Side-chain changes in a minibinder against a phosphatase-like domain

A binder at this site has to satisfy exposed loop backbone and charged arginines while also covering an adjoining nonpolar patch of methionine and leucine. The target is the beta-lactamase hydrolase-like protein phosphatase-like domain-containing protein of Alphaproteobacteria, and the binder is a helical minibinder of 66 residues. All structures and outcomes here are computed and await testing by experiment.

Target sequence: MDLRPITQDFTVSPQIDCADVPAIVEAGFRSILCNRPDGEDFGQTCYDEVAATAKAAGLEVRAVPIVSGQMTDADLNAFRAAIEDLPKPILAYCRTGTRCTMLWSMTKFTELGGDEVLRATSKAGYDMSGLIAQLERNQ

Starting binder sequence: QKKIKKFVKKLIKKMVKLEFKDEEEEFFEEIVEEVEDEDGEITEEEYDEMEDLFYLYVDVMLLLKQ

The predicted pose of the binder on its target:
Amino acid sequence: MDLRPITQDFTVSPQIDCADVPAIVEAGFRSILCNRPDGEDFGQTCYDEVAATAKAAGLEVRAVPIVSGQMTDADLNAFRAAIEDLPKPILAYCRTGTRCTMLWSMTKFTELGGDEVLRATSKAGYDMSGLIAQLERNQ
Amino acid sequence: QKKIKKFVKKLIKKMVKLEFKDEEEEFFEEIVEEVEDEDGEITEEEYDEMEDLFYLYVDVMLLLKQ
């Protein structure tokens, strides 16, 4: 299990498996957010299996699948609602954590500013400098 | 990791020129080739991550233009 904390309330991870759920509970997470569509890679554990295991362990679970190249306003709004509504701390996952991190950055940019988003995401091992440059240009 | 960072730097530098029509795949492959020329052969995992990142940034640019 490869946890990459961005804030106290929001942590990202590459793909997780059902076997990871006990450790996720023990680490104190209250919810899991899946940002990965099913069927991206051979042997990928599907959302329904992760969700069934997580719910049985007392976690709240939600899917907001993001398909690279097909992300919409509705996807972004669903992600924003999920991080607002889900009990914290949240563990979000996709293939590598990158999609989760980018959507979080877009969501928090206005509140935290570019410098704080870059600090938090860089500490988690993600380089959001390109995204922040685009967001700052668009202000 | 280093190849991915170089890919993103090249992508952001060149993205200003992208019209977001039928040129995306050619543009993506051009950047991949530049990274390969500079840093050596790209693994399948690296290629998949570069492809994901590329199309995520295309998505972001399109959403910001609205």

The starting design, which serves as the first lead, docks mainly through its third helix. Binder Glu49 and Asp52 form salt bridges with target arginines, binder Asp59 hydrogen-bonds to the target loop from Gly69 to Met71, and binder Leu56, Val60 and Leu64 supply nonpolar contacts.

Trial 1 introduces D52Q+L56I+D59H+M61T and scores far below the starting design. No reliable binding mode is predicted. The changes remove the carboxylate of binder Asp52, which pairs with target Arg95 and Arg99, and that of binder Asp59 at the target loop. Either loss could matter, but the effects cannot be separated.

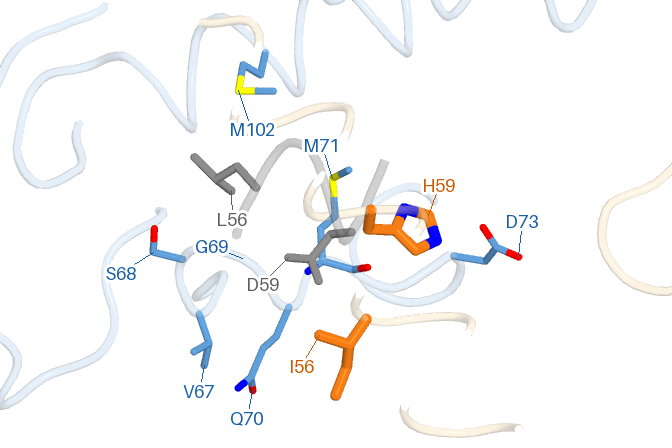
D59H and L56I near target Ser68, Met71 and Met102, with old side chains gray, new ones orange and target residues blue. The close-ups each come from a single predicted structure, whose polar contacts are dashed; the description keeps to bonds found in a majority of the models.

In trial 2, D59F+Q66K is far inferior by the score, and its placement is uncertain. Binder Gln66 only grazes target Asp73, so the likelier cause is binder Phe59, whose ring cannot accept the hydrogen bonds that aspartate takes from the target backbone.

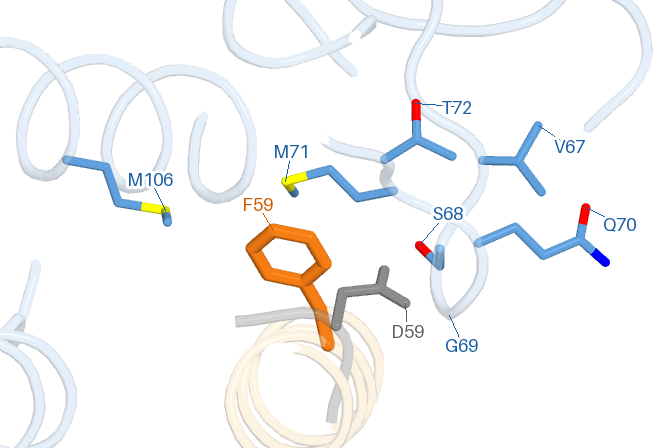
D59F beside target Gly69, Gln70 and Met71.

Trial 3, D39E+E49M+D59W+L63M, scores below the current lead, and the binder shifts on the target. Binder Met49 exchanges polar bonds for packing against target Thr96 and Tyr126. Binder Trp59 reaches target Leu76 and Met106 but hydrogen-bonds only to the backbone of Met71. Binder Met63 merely brushes target Asp73, and position 39 stays off the interface. A mixed set like this can conceal a useful change.

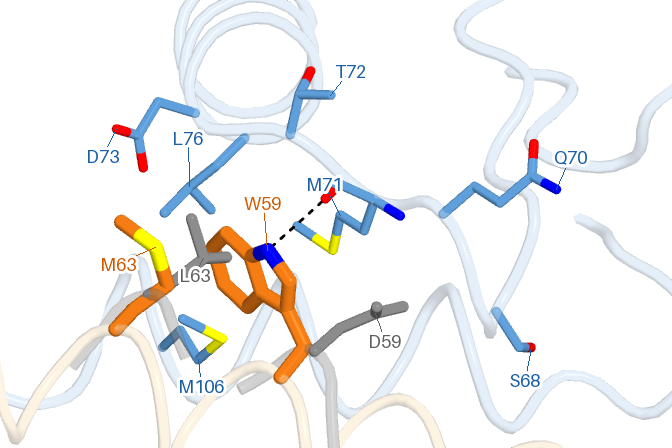
D59W and L63M with target Met71, Asp73, Leu76 and Met106.

With E49Q+L56P+Y57F+L64F, trial 4 falls far below the lead and yields no dependable complex. Binder Leu56 normally rests against target Ser68, Arg99 and Met102. Proline lacks the amide hydrogen needed within a helix and plausibly distorts this central segment, although the accompanying changes may contribute.

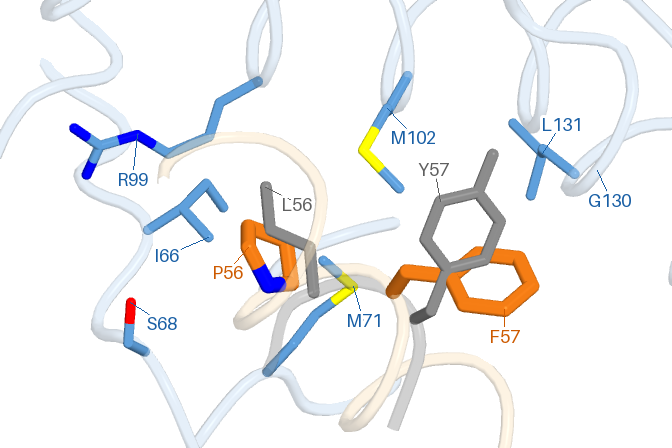
L56P and Y57F with target Arg99, Met102, Gly130 and Leu131.

Trial 5 pairs I12K+L64N and is greatly inferior by the score, with no well-defined docking. In the lead, binder Ile12 lies on target Gly130, and binder Leu64 on target Gln134, Leu135 and Asn138. Making both side chains polar probably weakens the packing along this target helix.

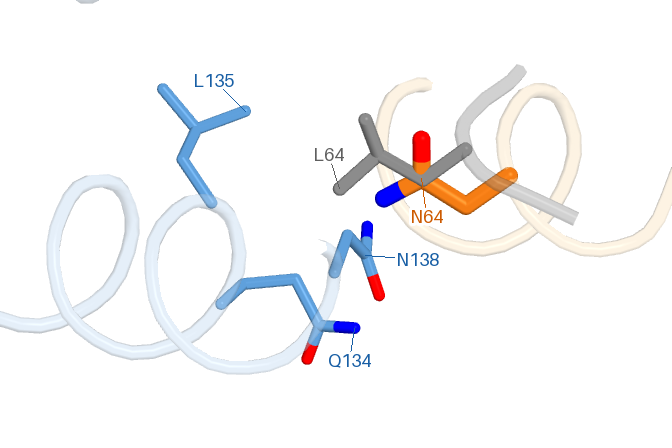
L64N opposite target Gln134, Leu135 and Asn138.

In trial 6, D48Y+L56W+L64H+Q66R also scores far below the lead. The variant cannot be placed with confidence, so any explanation rests on the old contacts. Tryptophan may be too large for the space that binder Leu56 fills between target Ser68 and Met102, and histidine may pack less well than binder Leu64.

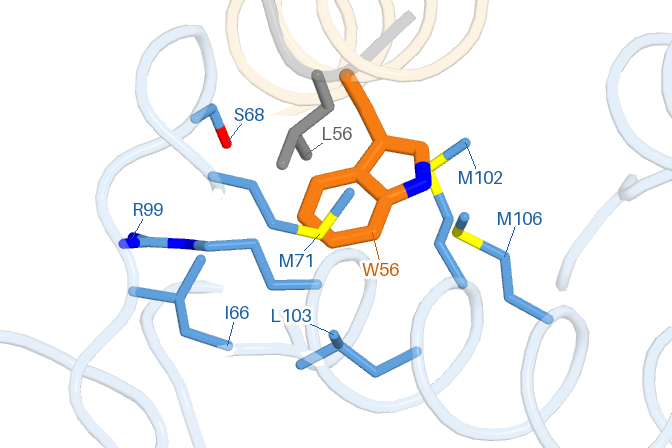
L56W among target Ser68, Met71, Arg99 and Met102.

Trial 7 makes E49M alone, scores above the starting design and becomes the current lead. Binder Glu49 forms a salt bridge with target Arg95 and hydrogen bonds with target Thr96 and Thr98, whereas methionine packs against target Thr96 and Tyr126. A flexible nonpolar chain may suit the aromatic ring while avoiding the cost of stripping water from a carboxylate. Elsewhere, binder Val8 meets target Asp127, and binder Glu45 pairs with target Arg4 while approaching the like charge of target Asp2.

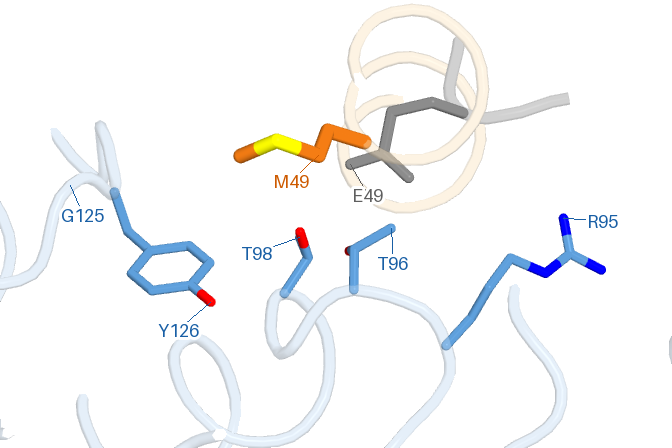
E49M with target Arg95, Thr96, Thr98 and Tyr126.

Trial 8 applies D52S+L56M+D59N, which is far inferior to the new lead by the score and has no convincing binding mode. Serine cannot reproduce the salt bridge from binder Asp52 to target Arg99, and asparagine removes the charge facing the target loop. Polarity alone may be insufficient at these positions, though L56M confounds the comparison.

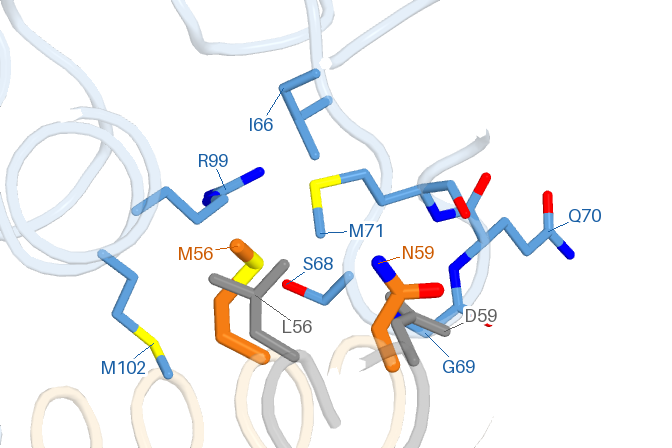
L56M and D59N near target Ser68, Gly69, Met71 and Arg99.

In trial 9, E41P+Y57Q is superior by the score, and both changes are carried forward. Binder Gln57 keeps the tyrosine's hydrogen bond to the backbone of target Gly130 and adds bonds to the Leu131 backbone and to Gln134. Its amide can both donate and accept, which seems to suit this polar edge. Binder Pro41 makes no lasting target contact but could stiffen its loop, so the credit remains unassigned.

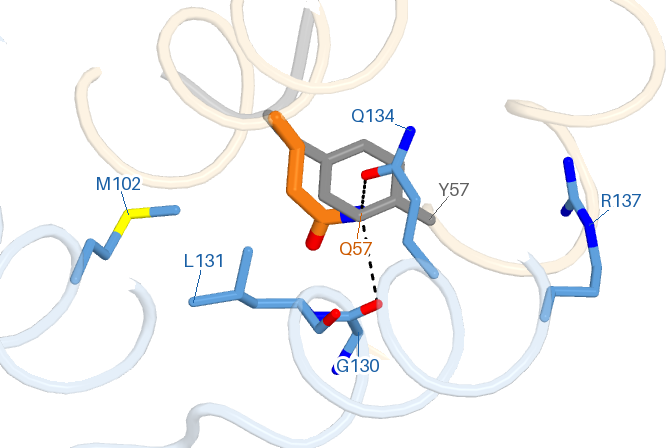
Y57Q beside target Gly130, Leu131 and Gln134.

Trial 10, E51K+D59H+L63M, scores far below the current lead. Reversing the charge of binder Glu51 removes its salt bridge with target Arg95. Binder His59 still bonds to the backbone of target Gly69 and Met71 but loses the bond to Gln70, and binder Met63 loses contact with target Thr72. The large drop may reflect these losses acting together.

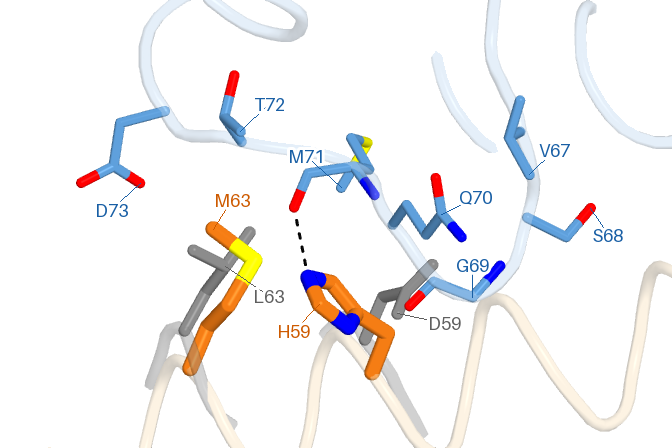
D59H and L63M along the target segment from Val67 to Asp73.

Trial 11 isolates D59W, which is inferior by the score. Aspartate hydrogen-bonds to the backbone of target Gly69, Gln70 and Met71. Tryptophan retains only the Met71 bond and adds packing against target Thr72, Leu76 and Met106, while binder Leu63 loses its contact with target Thr72. Binder Glu44 also nears the like charge of target Asp41. In this background, the added nonpolar contact apparently does not repay the losses.

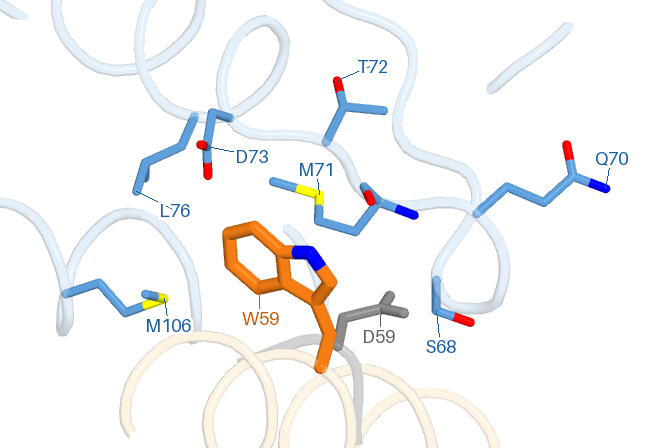
D59W with target Met71, Thr72, Leu76 and Met106.

In trial 12, L56I scores about level with the lead and is not retained. The branched isoleucine keeps contact with target Arg99 and Met102 but gives up target Ser68 and Met71. This suggests that the position tolerates some reshaping of a medium-sized aliphatic side chain.

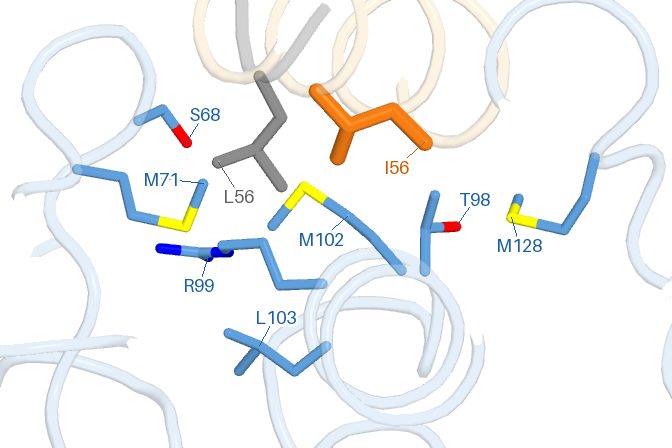
L56I among target Ser68, Met71, Arg99 and Met102.

Trial 13 combines D52L+L53T and ends far below the lead, without a trustworthy docked structure. Binder Asp52 hydrogen-bonds to target Ser68 and pairs with target Arg95 and Arg99, and leucine, though similar in shape, can do neither. Threonine also shortens the binder side chain resting on target Thr98. Every variant replacing Asp52 fares very poorly, although none changes it alone.

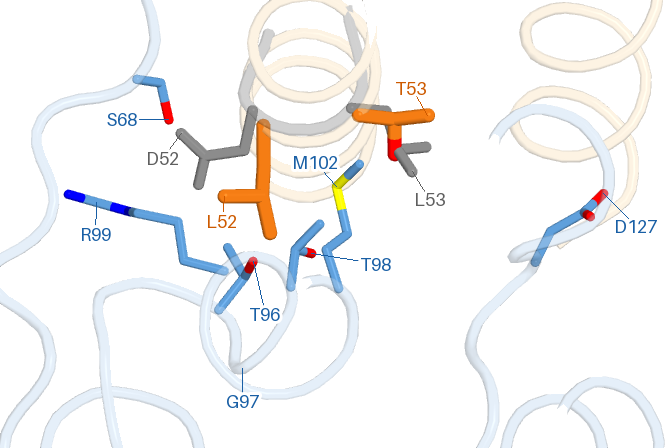
D52L and L53T laid onto the earlier design's pose, near target Ser68, Thr98 and Arg99.

In trial 14, Q57Y+D59N+M61Q+L64M is far inferior by the score. Restoring binder Tyr57 forfeits the glutamine's bonds to the backbone of target Gly130 and Leu131. Binder Asn59 preserves the loop hydrogen bonds, though a neutral amide is expected to make them more weakly. Binder Met64 still packs against the target helix and position 61 remains marginal, so the contacts only partly explain the size of the drop.

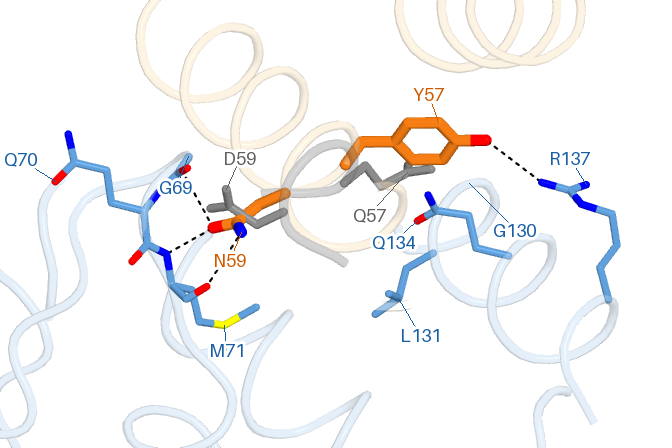
D59N and Q57Y with target Gly69, Met71, Gly130 and Gln134.

Trial 15 makes E45R and leaves the score essentially unchanged, so the lead keeps its glutamate. The salt bridge to target Arg4 is replaced by one to target Asp2, with Arg4 now a nearby like charge. Because the target offers both charges here, neither sign appears to be preferred.

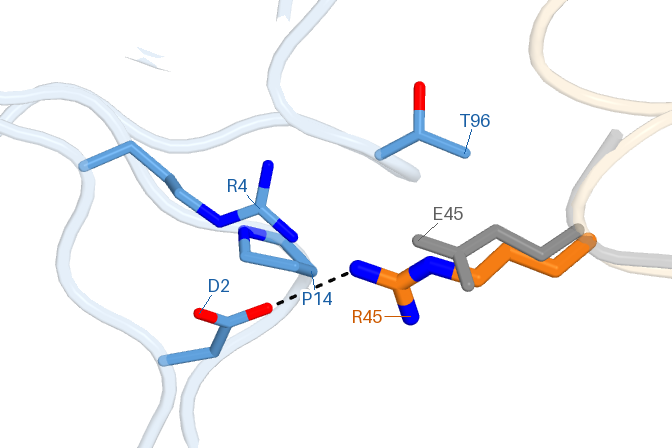
E45R near target Asp2 and Arg4.

With K5N, trial 16 roughly ties the current lead, and the change is not kept. Lysine and asparagine alike only skim target Asp127 from the binder's first helix, consistent with a peripheral position.

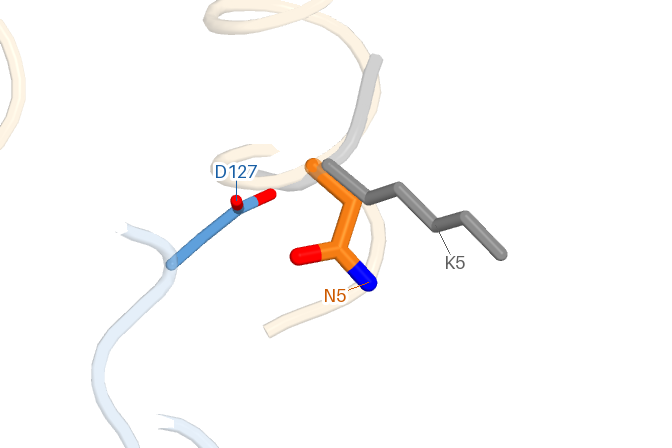
K5N beside target Asp127.

Trial 17 introduces I12Q+D48Y+D59W, scores above the lead and replaces it. Binder Gln12 still lies on target Gly130, and binder Tyr48 packs against target Arg95, where an aromatic ring could interact favorably with the guanidinium group. Binder Trp59 bonds to the backbone of target Met71 and covers Met71, Thr72 and Leu76. Binder Leu56 and Gln57 also gain packing against target Leu103 and Gln134, respectively. Since D59W alone is inferior on the same lead, the gain appears to require one or both partner changes.

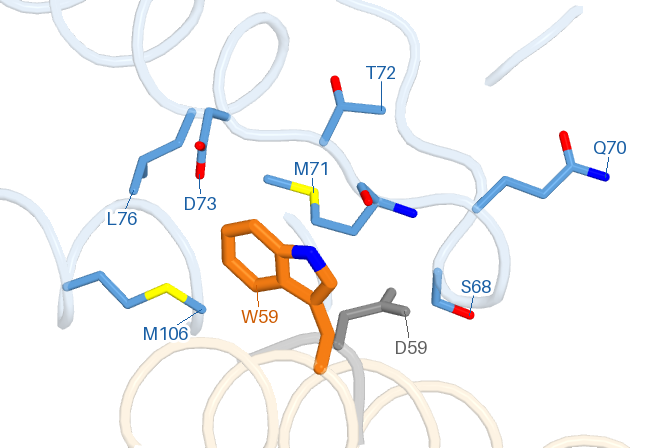
D59W near target Met71, Thr72 and Leu76.

In trial 18, Q1N+K5R+F27I+L56I is superior by the score, and all four changes are kept. Binder Ile56 touches target Ser68, Arg99 and Met102 but releases Met71 and Leu103, while binder Asp52 gains packing against target Ser68. Binder positions 1 and 27 make no persistent target contact, and Arg5 only grazes target Asp127. L56I alone is neutral in trial 12, and the contacts do not clearly explain this improvement.

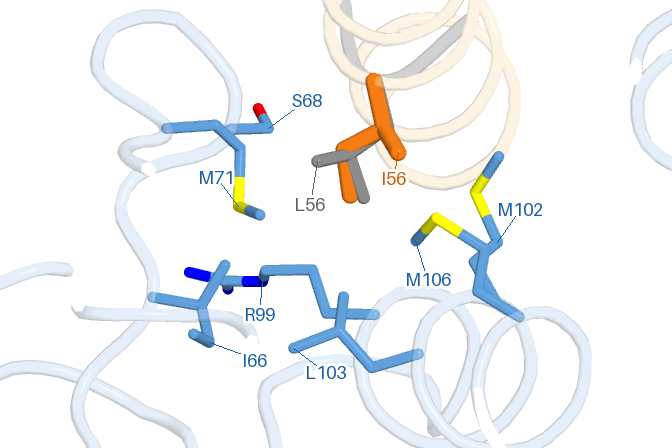
L56I with target Ser68, Arg99, Met102 and Leu103.

The design from trial 18 is the best overall. It carries Q1N+K5R+I12Q+F27I+E41P+D48Y+E49M+L56I+Y57Q+D59W, scores far above the starting design and has a confidently predicted interface.

Final binder sequence: NKKIRKFVKKLQKKMVKLEFKDEEEEIFEEIVEEVEDEDGPITEEEYYMMEDLFYIQVWVMLLLKQ

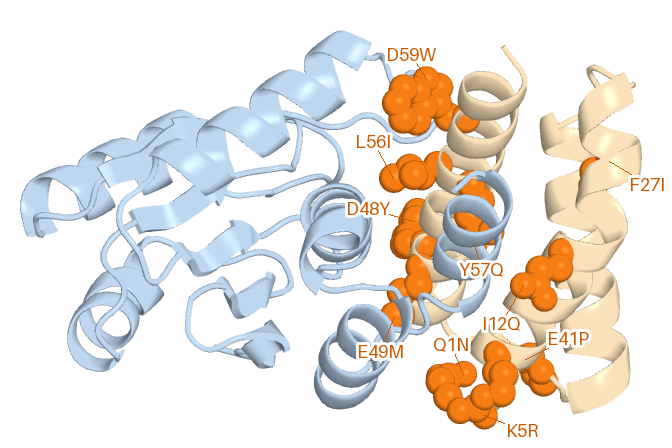
The final complex, with the target pale blue, the binder pale orange and side chains that differ from the start as orange spheres.

The predictions favor a binder whose third helix carries the interface, with an acidic anchor surrounded by packing residues. Binder position 52 is best left as aspartate, facing target Ser68 and Arg99. Position 49 favors methionine against target Thr96 and Tyr126, the only gain traced to a single change, and position 56 accepts leucine or isoleucine against target Met102. The best design also places glutamine at 57 beside target Gly130 and Gln134 and tyrosine at 48 against target Arg95, and it retains binder Leu53, Tyr55, Val60 and Leu64 for packing. At binder position 59, the predictions favor aspartate for the target loop backbone, or tryptophan when accompanied by Gln12 and Tyr48.

The predictions disfavor variants that remove the carboxylate at binder position 52, put proline or tryptophan at 56, make 64 polar, or place histidine, asparagine or phenylalanine at 59. These cautions all come from combined changes, so the share of each substitution remains an inference.